User: How can a nanobody grip a surface where greasy and aromatic side chains lie among charged and amide groups? The target is a SnoaL-like protein from Sphingobacterium, possibly just one domain of it.

Target sequence: MKKIIAILLFCGLTTFVQAQSDLTKQDKQTIQAFVSVLKSWDVDKIANLISYDFNNIEAGGKKLKIKDKEAFKKNADKILTKKRGAAIVNAKLSDWERIGAKGFSLQTDQVTIWSDEDGKKIVSIF

Starting nanobody: DVQLVESGGGSVQAGGSLRLSCAASGRTSDIAGVAWFRQAPGKEREFVVAIILETGRTSYADSVKGRFTISVDNAKDTVYLQMNSLKPEDTAVYYCAAQKYDGKKGSFSVYWGLGTQVTVSS

Structure prediction before any mutation:
């Protein structure tokens, strides 16, 4: 067993301490807002939760250049397909996790979501 | 910034096993997640498995649960996909992808490998 990651990862036979932090109040607020606007498919409000300073938004195995809210809204159907949207809205709160200082994340078999460090905006849809 | 090279593909009879490797090179610090995808001829690229490195949380596609296992060797910057009980429908090009955290931007970039062919004969 190699001892790095600084956070111990373990596949199988021994106990590891998983370095998993509780969601912050801000994280939960953002998650709840995001799920709510996805359920109603309010594309304008969905777009308000996306970061446009830097992001990584991929659809169909390709990175999309999403520089602003209008670009997000034009591509919303491609970015958040019915399958991706369902995976997000059907996730339990316990499926979301804070990854140290990096932000919160949701990992599903349809999509992986990352927030910014403060948990205020979505910076990655993959 | 990061290069990913898959290896370990090949031809195998149904019921057999293969182990794929995804070796990362370049600026590999801050890789937060790794995933395997696959693409069969005429089909869209589909998710196989992913891992969040910091927590060890994994997600498997239903079609591979119990047969495939992802693992990590941090000393070698390599992620493995152990593929057991292979079926003809597992035939595809297998790709690894890495999500790298960029602390300067507070965001992520995704890097893809070029893929390795897996062929499962009945």
């Amino acid at each position: 067993m190699k001892k790095i990651i600084a956070i111990l990862l373990f596949c199988g036979l021994t106990t590891f301490v998983q370095a998993q932090s509780d969601l912050t109040k801000q994280d939960k607020q953002t998650i709840q807002a995001f799920v709510s606007v996805l359920k109603s498919w309010d594309v304008d409000k969905i777009a308000n939760l996306i970061s446009y300073d830097f992001n990584n938004i991929e659809a169909g195995g390709k990175k999309l250049k999403i520089k602003d809210k209008e670009a997000f809204k034009k591509n919303a159907d491609k970015i958040l397909t019915k399958k991706r949207g369902a995976a997000i809205v059907n996730a339990k709160l316990s499926d979301w996790e804070r990854i140290g200082a990096k932000g919160f994340s949701l990992q599903t078999d349809q999509v992986t979501i990352w927030s910014d460090e403060d948990g205020k905006k979505i910076v990655s849809i993959f | 910034d990061v290069q990913l090279v898959e290896s370990g593909g090949g031809s195998v009879q149904a019921g057999g096993s293969l182990r794929l490797s995804c070796a990362a090179s370049g600026r590999t610090s801050d890789i937060a997640g790794v995933a395997w995808f696959r693409q069969a001829p005429g089909k869209e690229r589909e998710f196989v498995v992913a891992i969040i490195l910091e927590t060890g949380r994994t997600s498997y596609a239903d079609s591979v649960k119990g047969r495939f296992t992802i693992s990590v060797d941090n000393a070698k910057d390599t992620v493995y996909l152990q593929m057991n009980s292979l079926k003809p429908e597992d035939t595809a090009v297998y790709y690894c992808a890495a999500q790298k955290y960029d602390g300067k931007k507070g965001s992520f970039s995704v890097y893809w490998g070029l893929g390795t062919q897996v062929t499962v004969s009945s």

Model: It has to cover the nonpolar patches while leaving polar groups with partners, here on a site made largely of strands and loops. All structures, and all calls on whether binding rises, falls or holds, are computed rather than measured. Numbering is sequential along each chain, with no antibody scheme, and swaps always refer to the binder.

User: Is S59Y/Y101W expected to enhance or reduce affinity?

Model: It is expected to reduce it sharply. In the starting binder, CDR2 Ser59 rests against target Gln107, while CDR3 Tyr101 touches target Lys102 and hydrogen-bonds to Glu117. Both swaps add bulk, and the candidate has no reliable placement, so neither can be singled out.

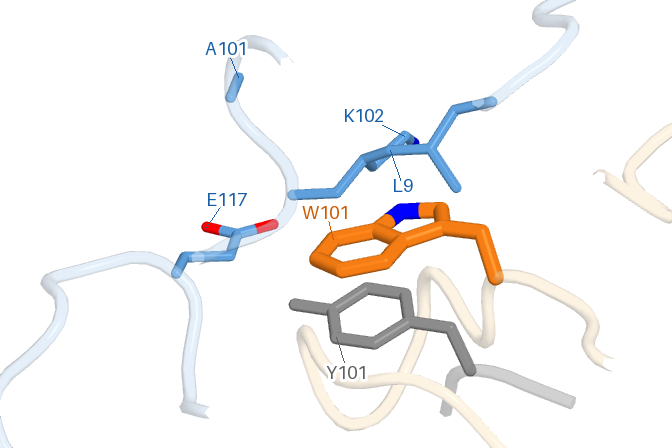
Y101W near target Lys102 and Glu117, with the old side chain gray, the new one orange and target residues blue. Throughout, dashed lines are the polar contacts of just the one model drawn; some don't hold up in repeat predictions, and the text doesn't count them.

User: Is I52M/S107I an upgrade over the starting design?

Model: Yes, a predicted upgrade. In CDR2, Met52 keeps isoleucine's contacts with target Ile99 and Gln107 and also reaches Trp114. In CDR3, Ile107 gives up serine's hydrogen bond to the target Phe54 backbone, but still touches Phe54 and Val123 and adds Asn55.

The binder shifts, losing some contacts while its Gln99 gains a hydrogen bond to target Gln107 and its Phe108 backbone gains one to target Asn56. Better nonpolar coverage may explain the gain, though credit belongs to the pair. This becomes the working design.

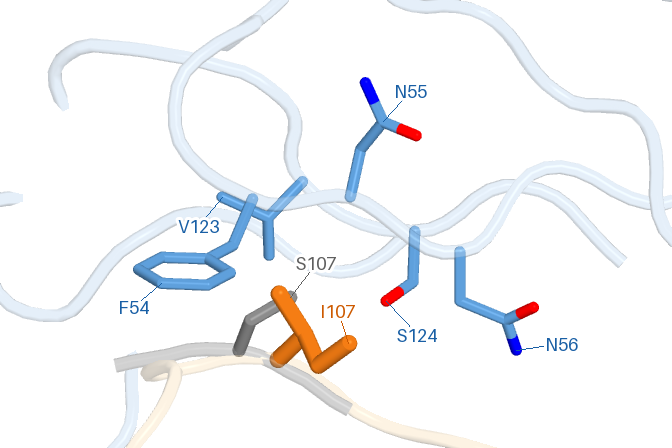
S107I beside target Phe54, Asn55 and Val123.

User: Would M52I/V110P make the binder better?

Model: Probably not; it looks far worse. Restoring Ile52 loses target Trp114 and picks up Glu97. In CDR3, Pro110 keeps valine's contact with target Phe126 and adds Glu58, but the binder shifts and its Phe108 leaves Phe126. Shorter reach or a constrained loop could be responsible.

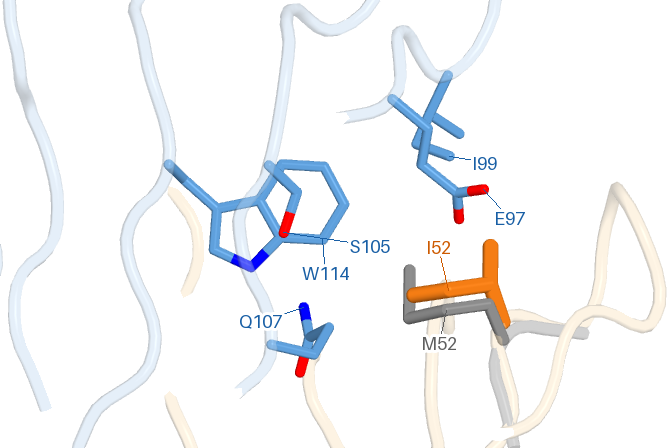
M52I among target Glu97, Ile99, Gln107 and Trp114.

User: Would L53M/F108P bind less well than the working design?

Model: Yes, far less well in the prediction, with no dependable docking. CDR2 Leu53 has no consistent target partner. Binder Phe108, however, lies against target Lys102, Trp114 and Phe126, and forms backbone hydrogen bonds with Asn56 and Ser124. Proline lacks both the ring's reach and a backbone NH, making it the likelier culprit.

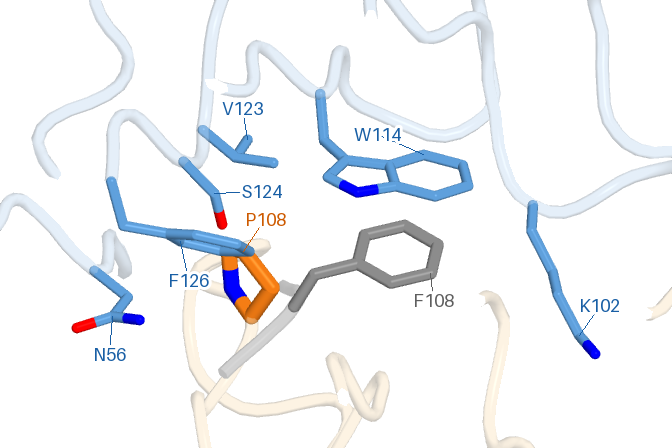
F108P overlaid on the earlier pose, near target Asn56, Trp114, Ser124 and Phe126.

User: If K105I/F108L were made, would binding suffer?

Model: Yes, predicted binding suffers badly, and no convincing arrangement emerges. CDR3 Lys105 normally leans on target Phe54, while binder Phe108 meets target Trp114 and Phe126. Both replacements are greasy enough for such neighbours, so the contacts don't explain the loss.

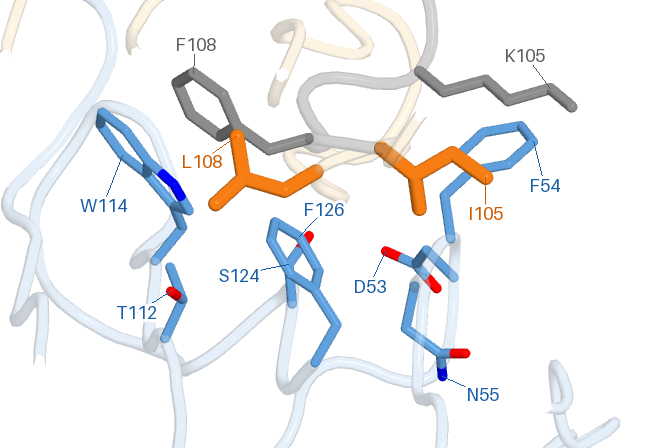
K105I/F108L overlaid on the earlier pose, near target Phe54, Trp114 and Phe126.

User: Give me a call on Y101W alone: keep, cut or indifferent?

Model: Cut; modelled binding worsens greatly, and the placement becomes uncertain. Binder Tyr101 offers a ring to target Lys102 and a hydrogen bond to Glu117. Tryptophan is aromatic too, but larger and without the hydroxyl, suggesting that tyrosine's particular geometry matters.

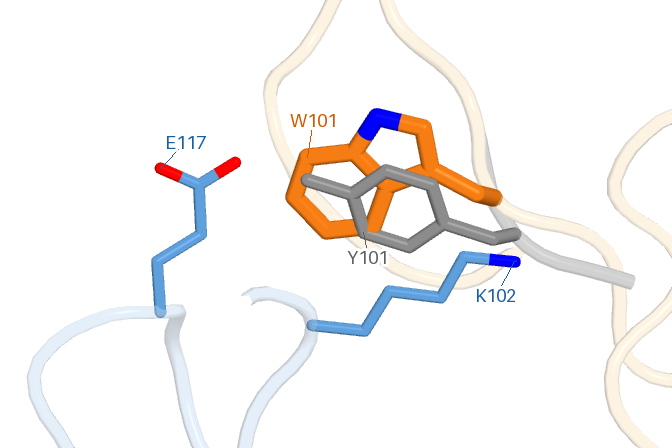
Y101W beside target Lys102 and Glu117.

User: Should Y101I/K105L enhance or reduce affinity?

Model: A steep reduction is expected, with no trustworthy complex. Isoleucine cannot reproduce the side-chain hydrogen bond from binder Tyr101 to target Glu117, and leucine replaces the long, charged chain beside target Phe54. Either change could contribute.

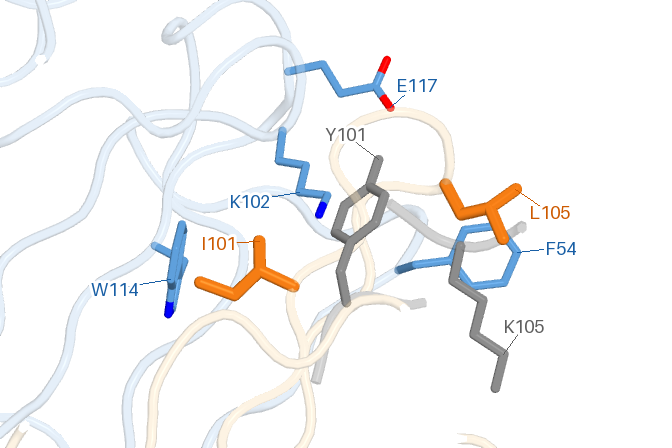
Y101I/K105L overlaid on the earlier pose, near target Phe54, Lys102 and Glu117.

User: Is R57K/V110S an upgrade over the working design?

Model: No, it is a large predicted downgrade, and the binder finds no settled position. CDR2 Arg57 hydrogen-bonds to the backbone of target Ser94; lysine keeps the charge but has less reach and fewer donors. Serine also removes the nonpolar surface that binder Val110 presents to target Phe126.

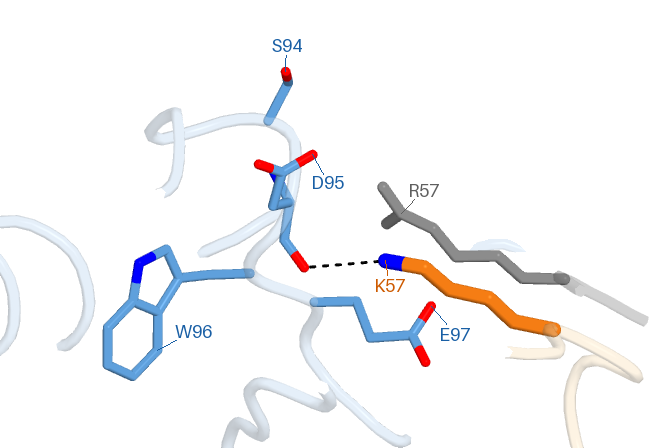
R57K near target Ser94 and Glu97.

User: Would S59N improve the binder?

Model: Probably, yes. Binder Ser59 has no lasting target contact in the working design, whereas asparagine just grazes target Gln107, Thr108 and Asp109. A slightly longer polar group may suit this polar edge, though such faint contact hardly explains the gain. Asn59 is carried forward.

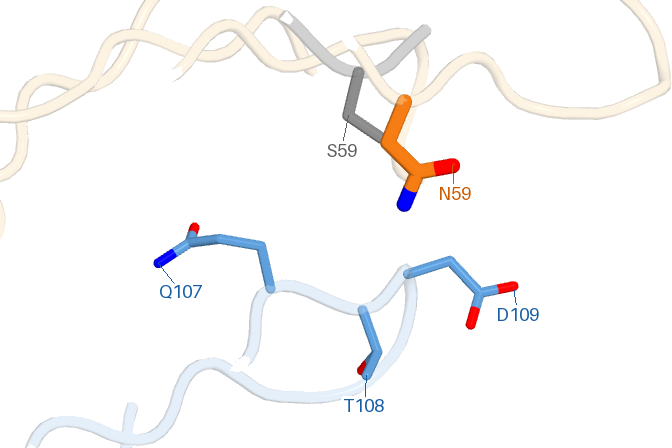
S59N beside target Gln107, Thr108 and Asp109.

User: Would Y101I/F108Y bind less well than the updated working design?

Model: Yes, it is predicted to bind much less well. Binder Ile101 touches target Lys102 and Trp114 and makes a backbone hydrogen bond with Lys102, but Glu117 is lost. Binder Tyr108 meets only target Val123, giving up phenylalanine's aromatic neighbours and backbone bonds. As the pose moves, binder Ile107 also leaves target Asn55 and Val123, so the disruption seems to spread along CDR3.

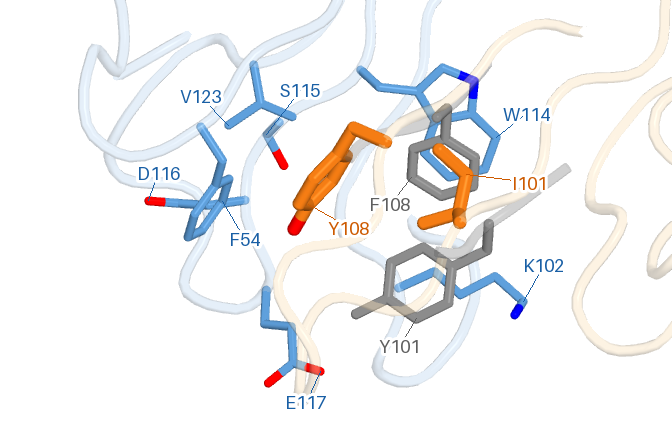
Y101I/F108Y near target Lys102, Trp114, Glu117 and Val123.

User: Would binding suffer with R57L/F108Q?

Model: Yes, severely in the model, which cannot place the binder reliably. Binder Arg57 bonds to the target Ser94 backbone and forms a salt bridge with Glu97, and leucine can do neither. Glutamine meanwhile brings a polar amide to the position facing target Trp114 and Phe126. Both are plausible liabilities.

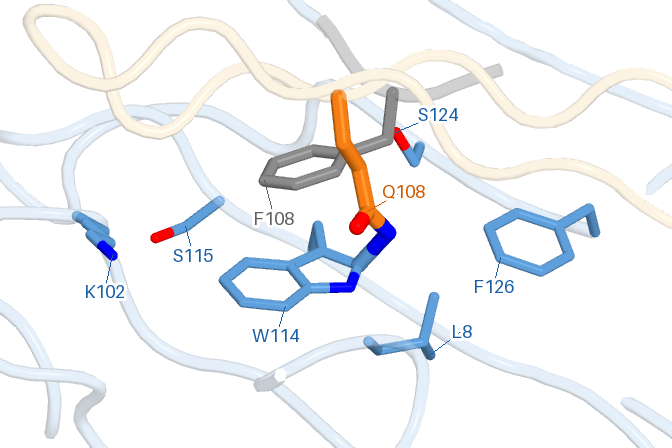
F108Q near target Lys102, Trp114 and Phe126.

User: What about L53I/Y101L: keep, cut or indifferent?

Model: Cut; computed binding falls steeply and the docking is unresolved. Binder Leu53 has no regular target contact to lose. Leucine at 101, though, removes the ring beside target Lys102 and the hydroxyl available to Glu117, which fits the result for Y101W alone.

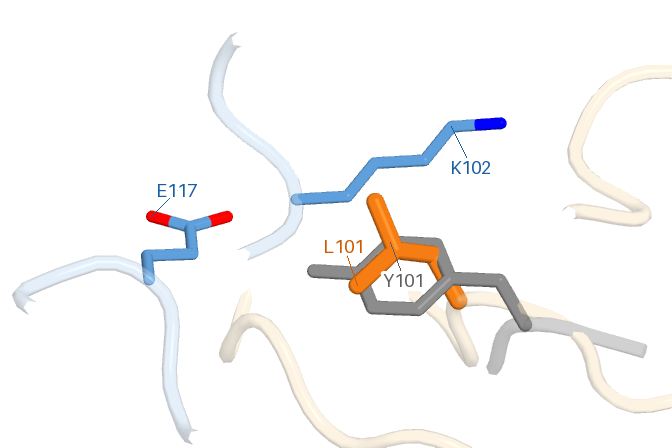
Y101L beside target Lys102 and Glu117.

User: Is L53I/F108H expected to raise or lower affinity?

Model: It is expected to lower it greatly. Binder position 53 still has no steady partner, and His108 retains only target Trp114, losing Lys102, Phe126 and the backbone bonds. The binder shifts, and its Thr55, Arg57 and Gln99 lose hydrogen bonds, although its Glu54 gains a salt bridge with target Lys102. A smaller, polar ring may sit poorly here.

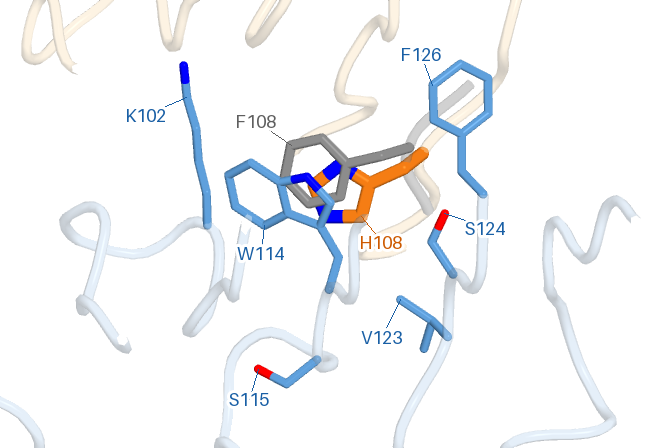
F108H near target Lys102, Trp114 and Phe126.

User: Is F108R an upgrade?

Model: No, it is a major predicted downgrade, without a credible bound arrangement. This swap isolates position 108, replacing the ring against target Trp114 and Phe126 with a positive charge close to target Lys102. Repulsion or the cost of burying that charge could explain it.

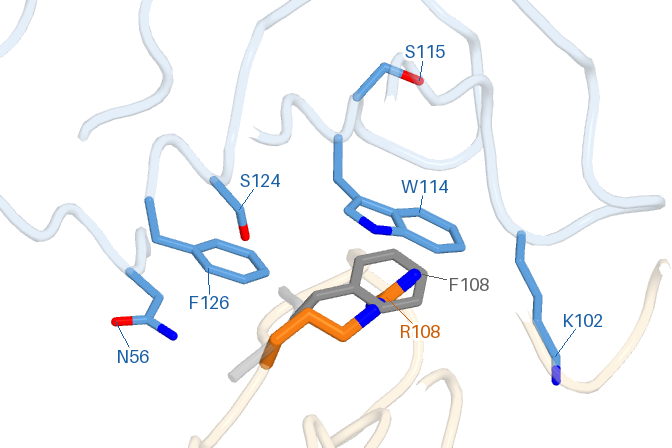
F108R near target Lys102, Trp114 and Phe126.

User: Would K105R make the binder better?

Model: Probably not; it looks unchanged. Arginine leans on target Phe54 just as lysine does, suggesting that either long, positive side chain serves. The working design keeps Lys105.

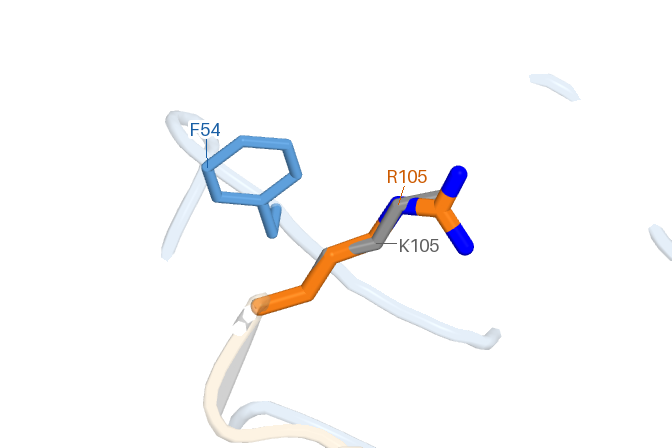
K105R beside target Phe54.

User: Would the E54F variant bind less well?

Model: Yes, far less well by prediction. CDR2 Glu54 touches target Ile99, and phenylalanine keeps that contact while adding target Phe16. However, binder Met52 loses Ile99, and binder Thr55 loses its hydrogen bond to target Glu97. The ring may disturb its neighbours, and it removes a negative charge near target Lys102.

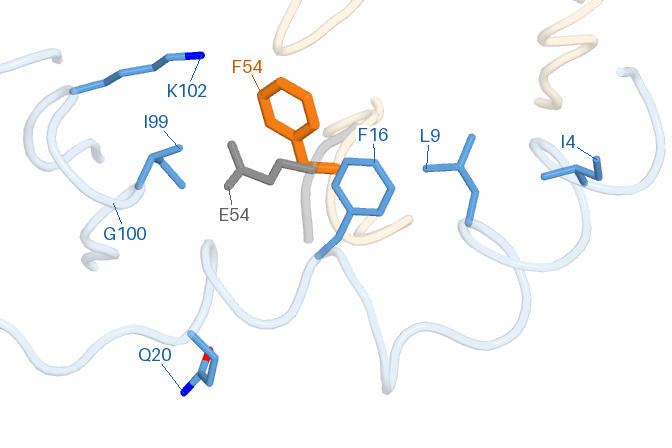
E54F near target Phe16, Ile99 and Lys102.

User: If Y101N/F108Y were made, would binding suffer?

Model: Yes, modelled binding suffers heavily, and no firm placement results. Asparagine is polar but probably too short to take over binder Tyr101's bond to target Glu117. Tyrosine at 108 adds a hydroxyl to the ring facing target Trp114 and Phe126. Their effects can't be separated.

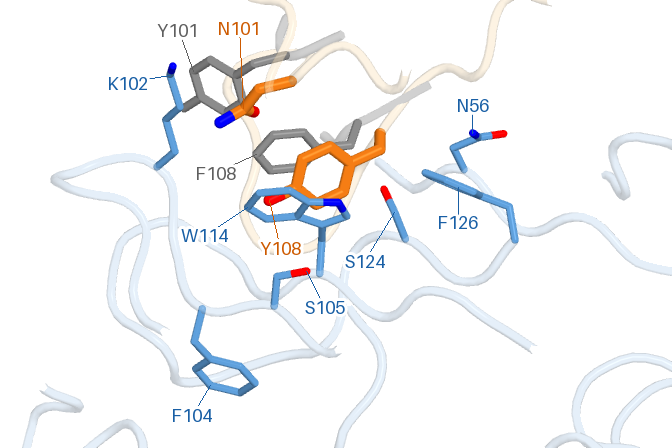
Y101N/F108Y overlaid on the earlier pose, near target Lys102, Trp114 and Phe126.

User: Give me a call on A50H/F108I: keep, cut or indifferent?

Model: Keep; predicted binding improves. In CDR2, His50 reaches target Gln107, where alanine has no steady contact. Binder Ile108 lets go of target Lys102 but preserves the contacts with Trp114 and Phe126 and the backbone bonds to Asn56 and Ser124. Binder Glu54 gains a salt bridge with target Lys102.

Position 108 therefore need not be aromatic. Isoleucine's branching near the backbone favors a strand-like shape, which might distinguish it from leucine, but each comes with a different second swap and neither is isolated. Both swaps join the working design.

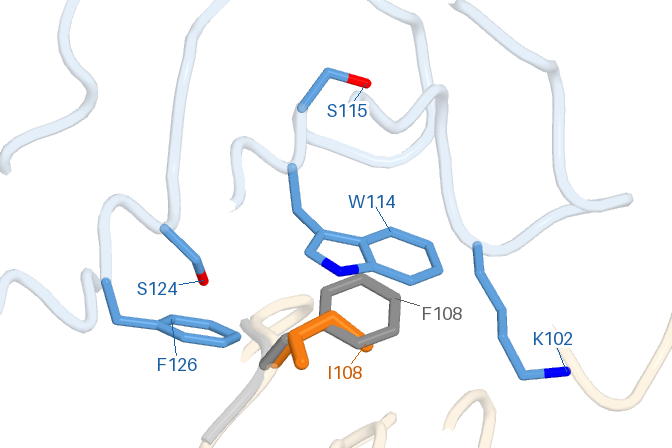
F108I near target Trp114, Ser124 and Phe126.

User: Which design is best overall, and what does this target want?

Model: The best carries A50H/I52M/S59N/S107I/F108I. It is predicted to bind far better than the start, with a confidently modelled interface.

Final sequence: DVQLVESGGGSVQAGGSLRLSCAASGRTSDIAGVAWFRQAPGKEREFVVHIMLETGRTNYADSVKGRFTISVDNAKDTVYLQMNSLKPEDTAVYYCAAQKYDGKKGIISVYWGLGTQVTVSS

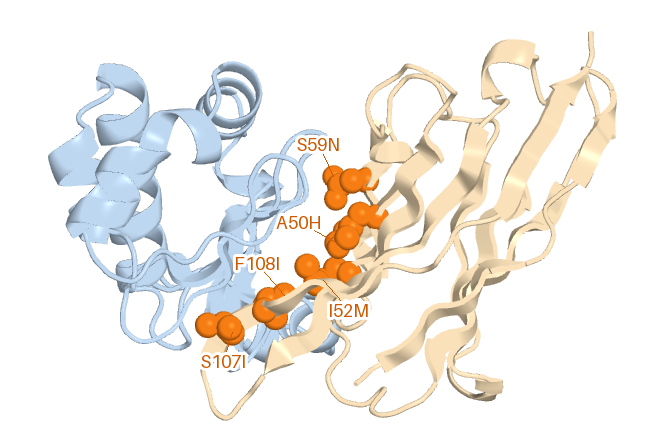
The final complex, with the target pale blue, the binder pale orange and side chains that differ from the start as orange spheres.

The predictions favor a nonpolar center: binder Met52 against target Ile99 and Trp114, Ile107 against target Phe54 and Val123, and Ile108 and Val110 against target Phe126. Ile108 also covers target Trp114, and its backbone bonds to Asn56 and Ser124 appear worth protecting.

Around that center, they favor well-matched polar partners: binder Tyr101 for target Glu117, Glu54 for target Lys102, Thr55 and Arg57 for target Glu97, and Gln99 for target Gln107 and Trp114. Binder His50 and Asn59 suit the edge near target Gln107, and position 105 accepts lysine or arginine.

The clearest things to avoid, from single swaps, are tryptophan at binder position 101, arginine at 108 and phenylalanine at 54. Paired swaps also caution against other replacements of Tyr101, losing Arg57 or Val110, and proline or polar groups at 108. The predictions favor added nonpolar contact where it leaves the surrounding hydrogen-bond network largely intact.